# Fitting a helical minibinder to a VapC toxin

A glycine distinguished this site: it sat in a short loop beside two glutamates, its backbone open to hydrogen bonding. Around it, helices formed a hydrophobic surface with an acidic rim. The target was a VapC family toxin from a type II toxin-antitoxin system of Planctomycetia.

Target sequence: MPRNRRFGLDTSVVLRLLTGEPEPQAERAAQFLVEALDSGDWLIVSDLVICEAYFALHTHYEVPKREAIDILAQMLTEGPVQAVDGSPVLNVLKASAKGSQKPGFVDRLIQAQYEALKAETVSFEKASRRLPRTQVL

Starting binder, 63 residues: MSDSEEEREERRELLEEIAKEALKIFRKLRKSGRFSAIAVFIFLFILYLAAKNPDAFLFFLSF

Backbone model:
């Protein structure tokens, strides 16, 4: 009888919801989401899923990078789906939406994750020099 | 008990129909080239509202 089950959505489910296609799978994903929310369940996505969705939106669906960032930020801010507890991904999405794409969203997320571990980031990406606690080789 | 099960099934069917209609609207916007963060937000928000308060969702549809 306990409600409040926890579901992790993988990239295939997230993309059905974000794109609405193909219609049969998008319909099943939407139905699952509504039923889970009605039951009081938690819907969670990992940073890996967010990164895969970002690349898929940009490369496969030809969504501009800034728009893909906005879509993902909105999904995690006002939508029914939550990031993993303690993940910096939503803050990084919001910062990336406002800022230059040099460094890009994924580079910013990598740095944010290492910073949470109190580790310095080492990179060959020259633009990452702008990020805190980052050494460019 | 039978009434409670029937009520849950009716709610499930209502939510299913709402999800289908919301998806139809979202897909129409997408086909028109209006694939934007706002459209995705509205779609997901409608699904969230329907799951939490179907009466409020029905009120929106009356506009």

All structures and outcomes here were computed by prediction, and none was checked by experiment.

The binder laid its first helix along the target from D38 to the G20 loop. A connecting loop reached target V63 and I71, and the second helix ran back past target M75 to L37. Each mutant was made from the best design so far, called the parent, and all mutations were in the binder.

## 1. F26V + F43M

F26V + F43M ranked far worse than the starting design and could not be placed reliably on the target. Binder F26 had covered target L18, T19 and G20, while F43 only grazed target L17 and A30. Either lost ring could have been responsible.

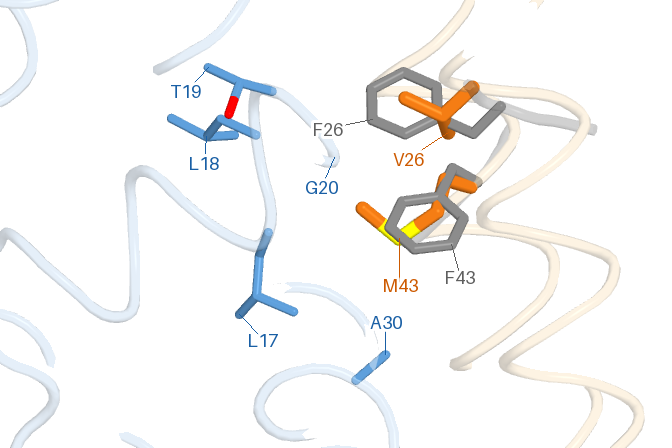
F26V + F43M near target L17, L18, T19, G20 and A30, with old side chains gray, new ones orange and target residues blue. In every panel, a dashed line is a polar contact in that particular model; the discussion ignores those that don't recur across predictions.

## 2. L15R + F43E

L15R + F43E was expected to be a much weaker binder, and no dependable complex emerged. Binder L15 had rested against target V34 and D38. Both mutations put charges beside hydrophobic surface, where shedding water was probably costly.

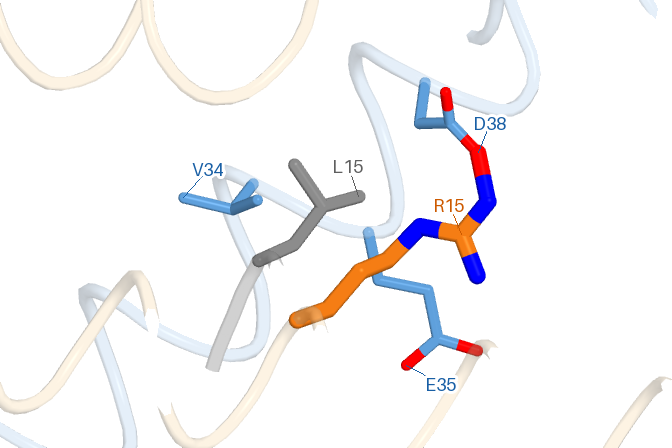
L15R beside target V34, E35 and D38.

## 3. E16K + F35L

E16K + F35L ranked better and became the parent. The lysine kept the glutamate's contact with target Q31, and its charge may have suited that acidic helix. In the binder's loop, leucine retained target T19, V63 and I71 but gave up L18 and L57. Binder A19 also reached target V34. Neither mutation could be credited alone.

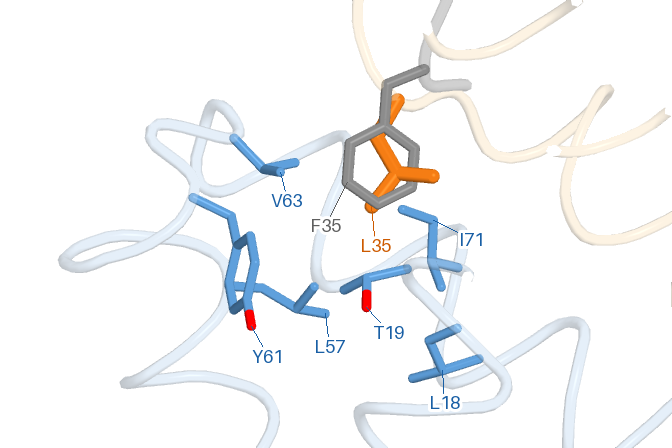
F35L among target L18, T19, L57, V63 and I71.

## 4. L23V + L44F

L23V + L44F was expected to be a stronger binder, and both mutations were carried forward. Valine preserved the contacts with target A26 and E27. On the second helix, binder L44 had touched target M75 and P80; phenylalanine added L17, L18 and L33. Fuller occupation of that hydrophobic pocket was a plausible explanation, though the valine may have contributed.

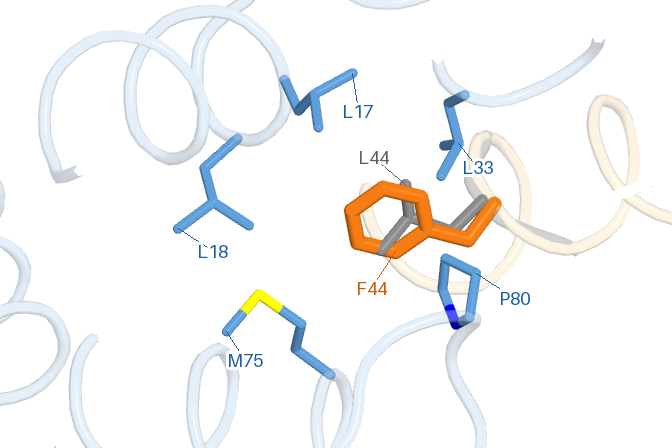
L44F among target L17, L18, L33, M75 and P80.

## 5. R30Y + S36L + A37T

R30Y + S36L + A37T ranked far worse. Binder R30 had hydrogen-bonded to the backbone of target T19 and formed a salt bridge with E21; tyrosine did neither. The leucine gained target V63 and I71, while the backbone hydrogen bond to target E67 shifted from binder position 37 to 36. The new packing apparently could not offset the losses.

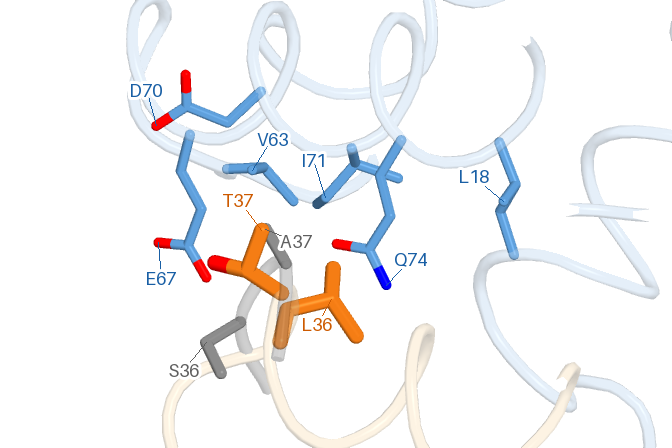
S36L and A37T near target V63, E67, D70, I71 and Q74.

## 6. K16R + F26V + F43I

A much weaker binder was predicted for K16R + F26V + F43I. Arginine still met target Q31, but valine fell short of target L18, and isoleucine lost target L17. As in the first mutant, removing both rings probably left the hydrophobic center underfilled.

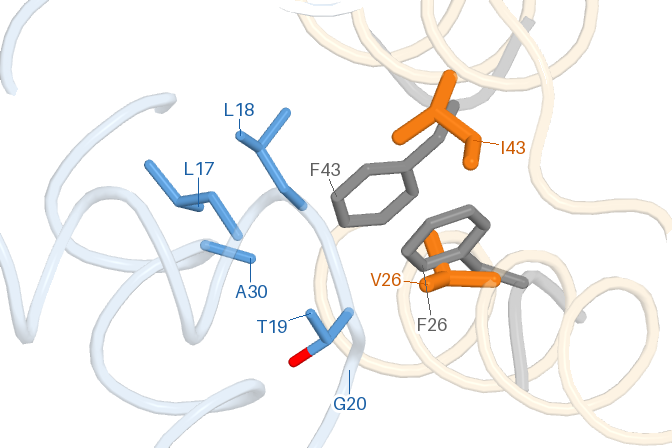
F26V and F43I beside target L17, L18, T19, G20 and A30.

## 7. S36R + F43I

S36R + F43I also ranked far below the parent. Binder position 36 only skimmed target E67 and I71 with either side chain, while position 43 again lost target L17. That small change hardly explained the drop; perhaps the ring also braced the binder's own helices.

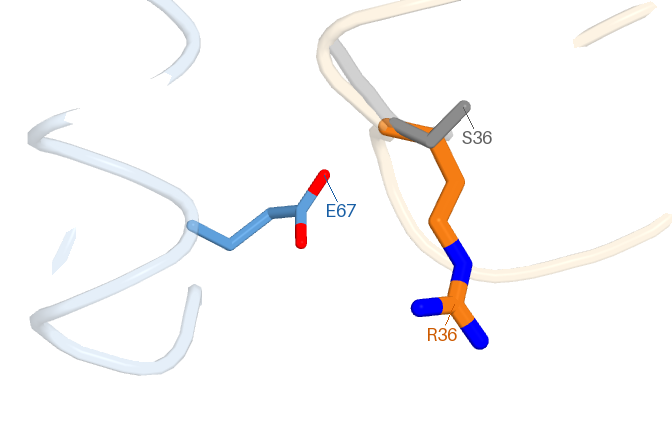
S36R beside target E67.

## 8. F43A + F44R

F43A + F44R ranked far worse, with no trustworthy binding arrangement. Alanine removed the ring next to target L17, and arginine put a charge where phenylalanine had sat among target L18, L33 and M75, an unlikely home for one.

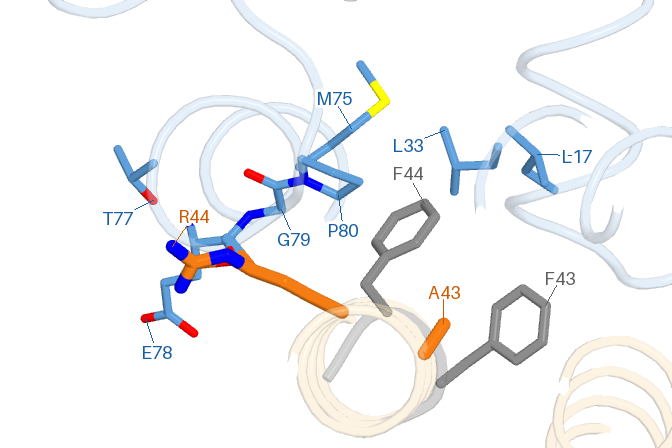
F43A + F44R near target L17, L33, M75, E78 and P80.

## 9. R12K + F26L

R12K + F26L ranked about level with the parent and was not kept. Lysine loosened the contact with target E35. Leucine held target T19 but lost L18 and G20, while binder V40 picked up target L18. A sizeable aliphatic residue thus seemed tolerable at position 26, perhaps because neighbors compensated.

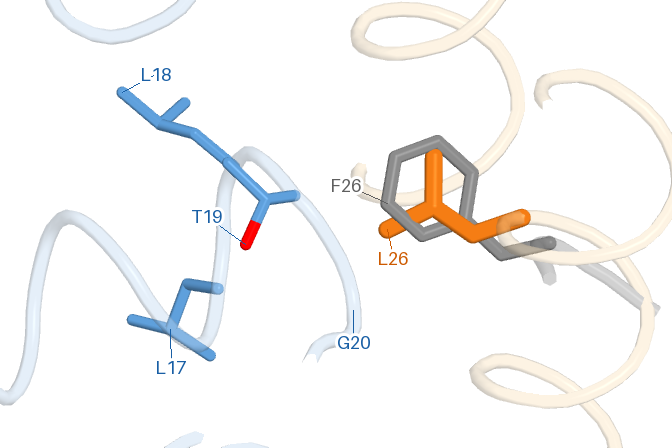
F26L beside target L17, L18, T19 and G20.

## 10. F43Y + F44T

F43Y + F44T was expected to bind much more weakly. Tyrosine only brushed target L17 and A30, and threonine kept just P80 of the target pocket. The small, polar side chain at position 44 seemed the likelier cause, though it was not tested alone.

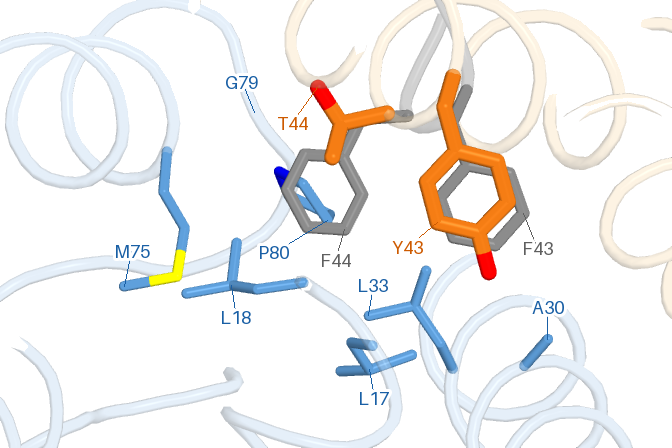
F43Y + F44T among target L17, L18, A30, L33, M75 and P80.

## 11. V23F + L35I

With V23F + L35I, the design ranked far worse. Phenylalanine reached target G20 and E23, and isoleucine added target T19 and Y61. However, binder R27 lost its hydrogen bond to target G20, and binder R30 its packing against target T19. The new side chains may have crowded both arginines.

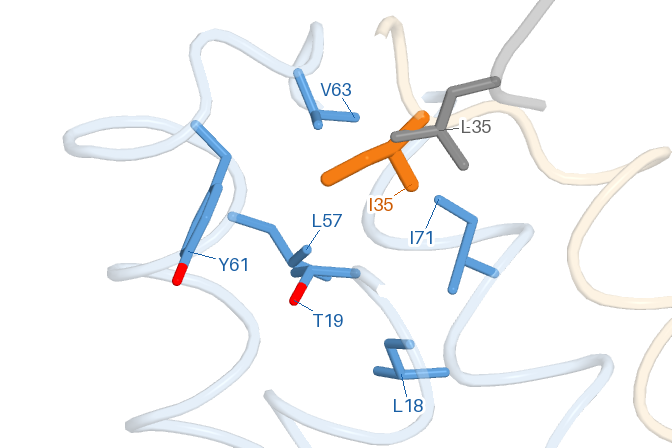
L35I among target T19, L57, Y61, V63 and I71.

## 12. R12A + R27F

R12A + R27F ranked far worse. Binder R27 had both hydrogen-bonded to the backbone of target G20 and paired with E23, and a phenyl ring could replace neither interaction. Alanine also largely withdrew from target E35, so the cost may have been shared.

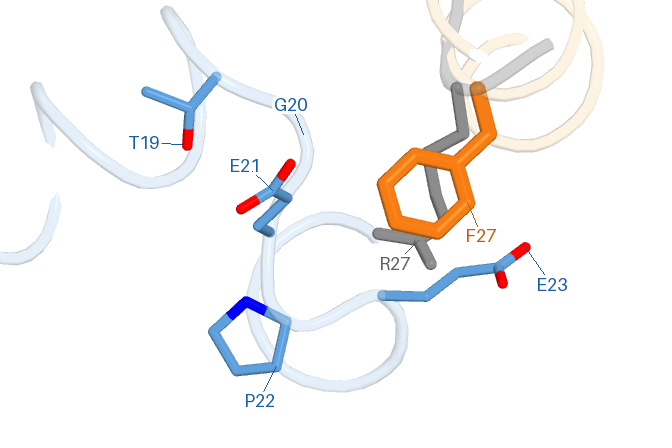
R27F beside target G20, E21, P22 and E23.

## 13. R11N + R30Y

Much weaker binding was expected of R11N + R30Y. The salt bridges to target D38 and E21, respectively, became hydrogen bonds, and the bond to the target T19 backbone disappeared. Neutral donors appeared to be poor substitutes for positive charge along this acidic rim.

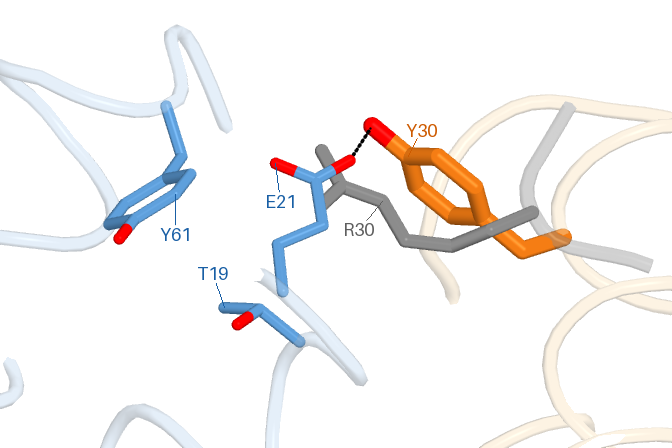
R30Y near target T19, E21 and Y61.

## 14. R12K + R27H + S36K

R12K + R27H + S36K ranked far worse. Histidine kept the hydrogen bond to target G20 but lost the salt bridge to E23, and binder K12 scarcely reached target E35. Binder K36 and R34 gained polar contacts with target E67. Since histidine is mostly neutral, the result suggested that charge mattered at position 27.

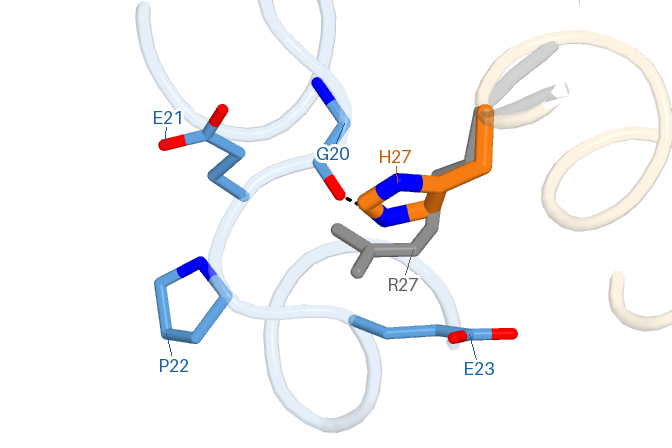
R27H beside target G20, E21, P22 and E23.

## 15. R27N + V40N

R27N + V40N was expected to be a weaker binder. Binder N27 likewise held the target G20 backbone without pairing with E23. At position 40, a polar amide loosened the hydrophobic contact with target I71, and binder F44 lost target L33. Either mutation could have hurt.

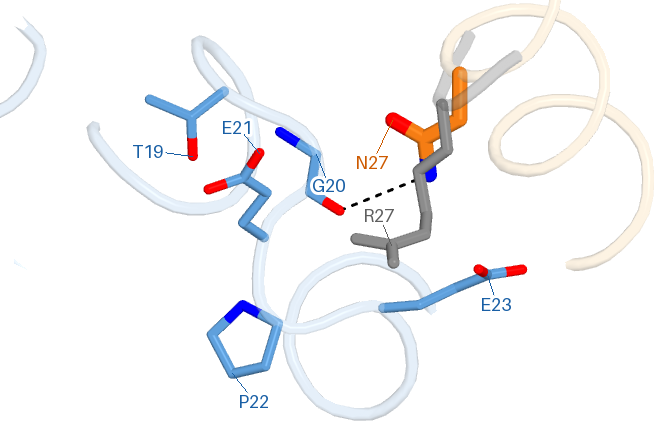
R27N near target T19, G20, E21 and E23.

## 16. R30M + A37Y

R30M + A37Y ranked worse. Methionine, long but uncharged, abandoned target T19 and E21. Tyrosine lay against target D70 and Q74 but lost I71 and the backbone hydrogen bonds to E67 and Q74, possibly because its bulk prevented a close approach.

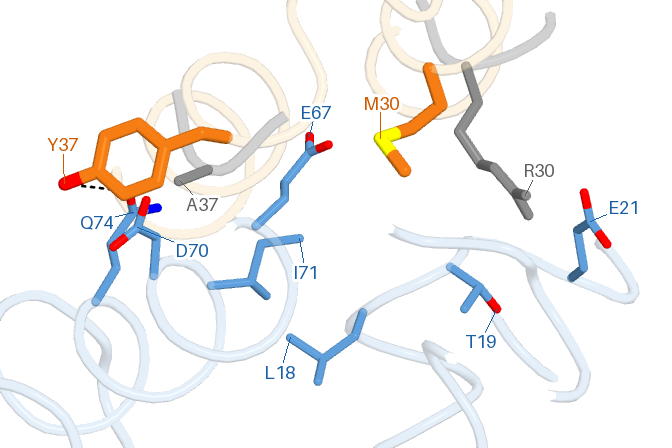
R30M + A37Y near target T19, E21, E67, D70, I71 and Q74.

## 17. R12K + F41K + F43Y

R12K + F41K + F43Y ranked better and replaced the parent that had stood since mutant 4. Binder K41 kept target Q74 but lost E78, while binder K12 and Y43 made only glancing contacts. Packing thinned elsewhere too, so the contacts did not explain the gain. A lysine near the acidic rim may have helped electrostatically.

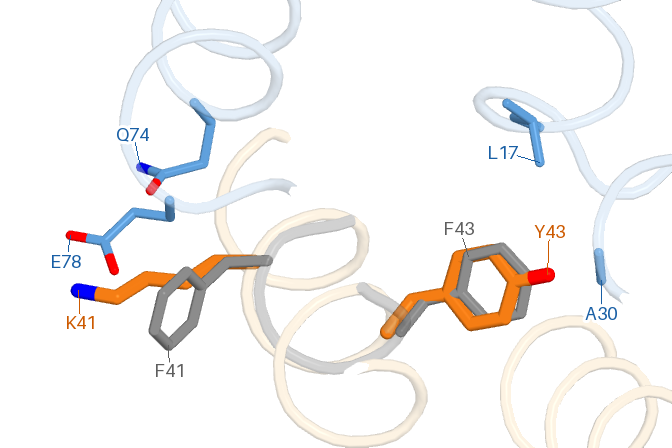
F41K and F43Y near target L17, A30, Q74 and E78.

## 18. L15M + Y48F

A stronger binder was predicted for L15M + Y48F, and both were kept. Methionine retained leucine's contacts with target V34, E35 and D38. Phenylalanine settled against target L37, which the parent's tyrosine had only grazed, and binder A51 gained target V34. Dropping the hydroxyl may have tightened this hydrophobic patch, although the flexible methionine could also have helped.

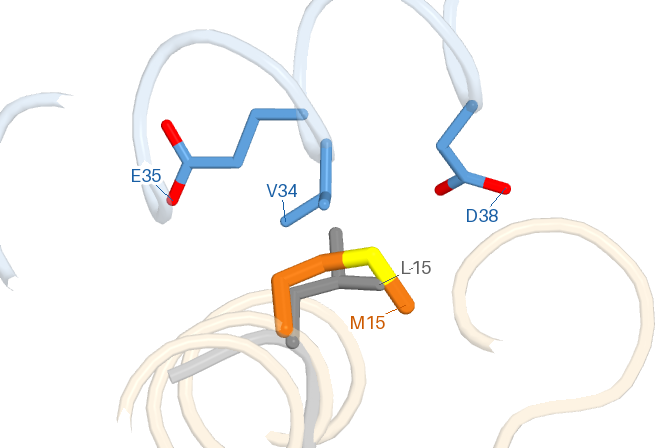
L15M beside target V34, E35 and D38.

## The final design

Mutant 18 was the best overall and ranked far better than the start. It carried R12K + L15M + E16K + L23V + F35L + F41K + F43Y + L44F + Y48F.

Final sequence: MSDSEEEREERKELMKEIAKEAVKIFRKLRKSGRLSAIAVKIYFFILFLAAKNPDAFLFFLSF

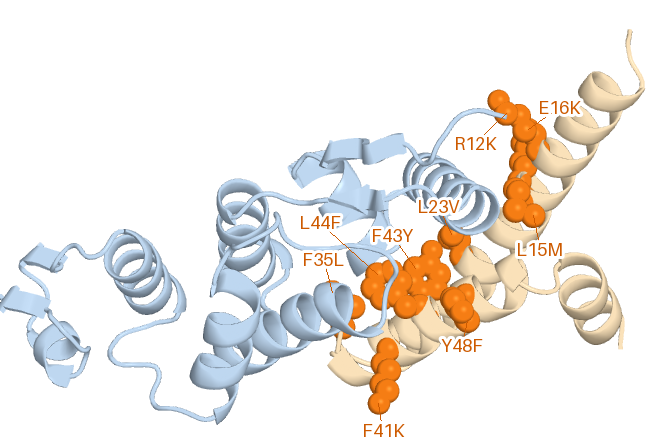
The final complex, with the target pale blue, the binder pale orange and side chains that differ from the start as orange spheres.

## What this target wants

Because mutations always came in groups, these preferences remained inferences. The predictions favored a hydrophobic center, with binder F44 against target L18 and M75, phenylalanine or leucine at 26, and an aromatic ring at 43 despite its sparse contacts. Binder L35 and V40 covered target I71, while binder M15 and F48 met target V34 and L37, respectively.

Around that center they favored positive charge: binder R27 and R30 gripping the backbone and glutamates at the target's glycine loop, and probably binder R11 opposite target D38. Lysines at binder positions 16 and 41 accompanied gains.

They disfavored neutral replacements for those arginines, valine at 26, charged or small polar residues in the hydrophobic center, and bulky rings at 23 or 37. Extra contacts did not pay when the arginines lost their hold on the loop.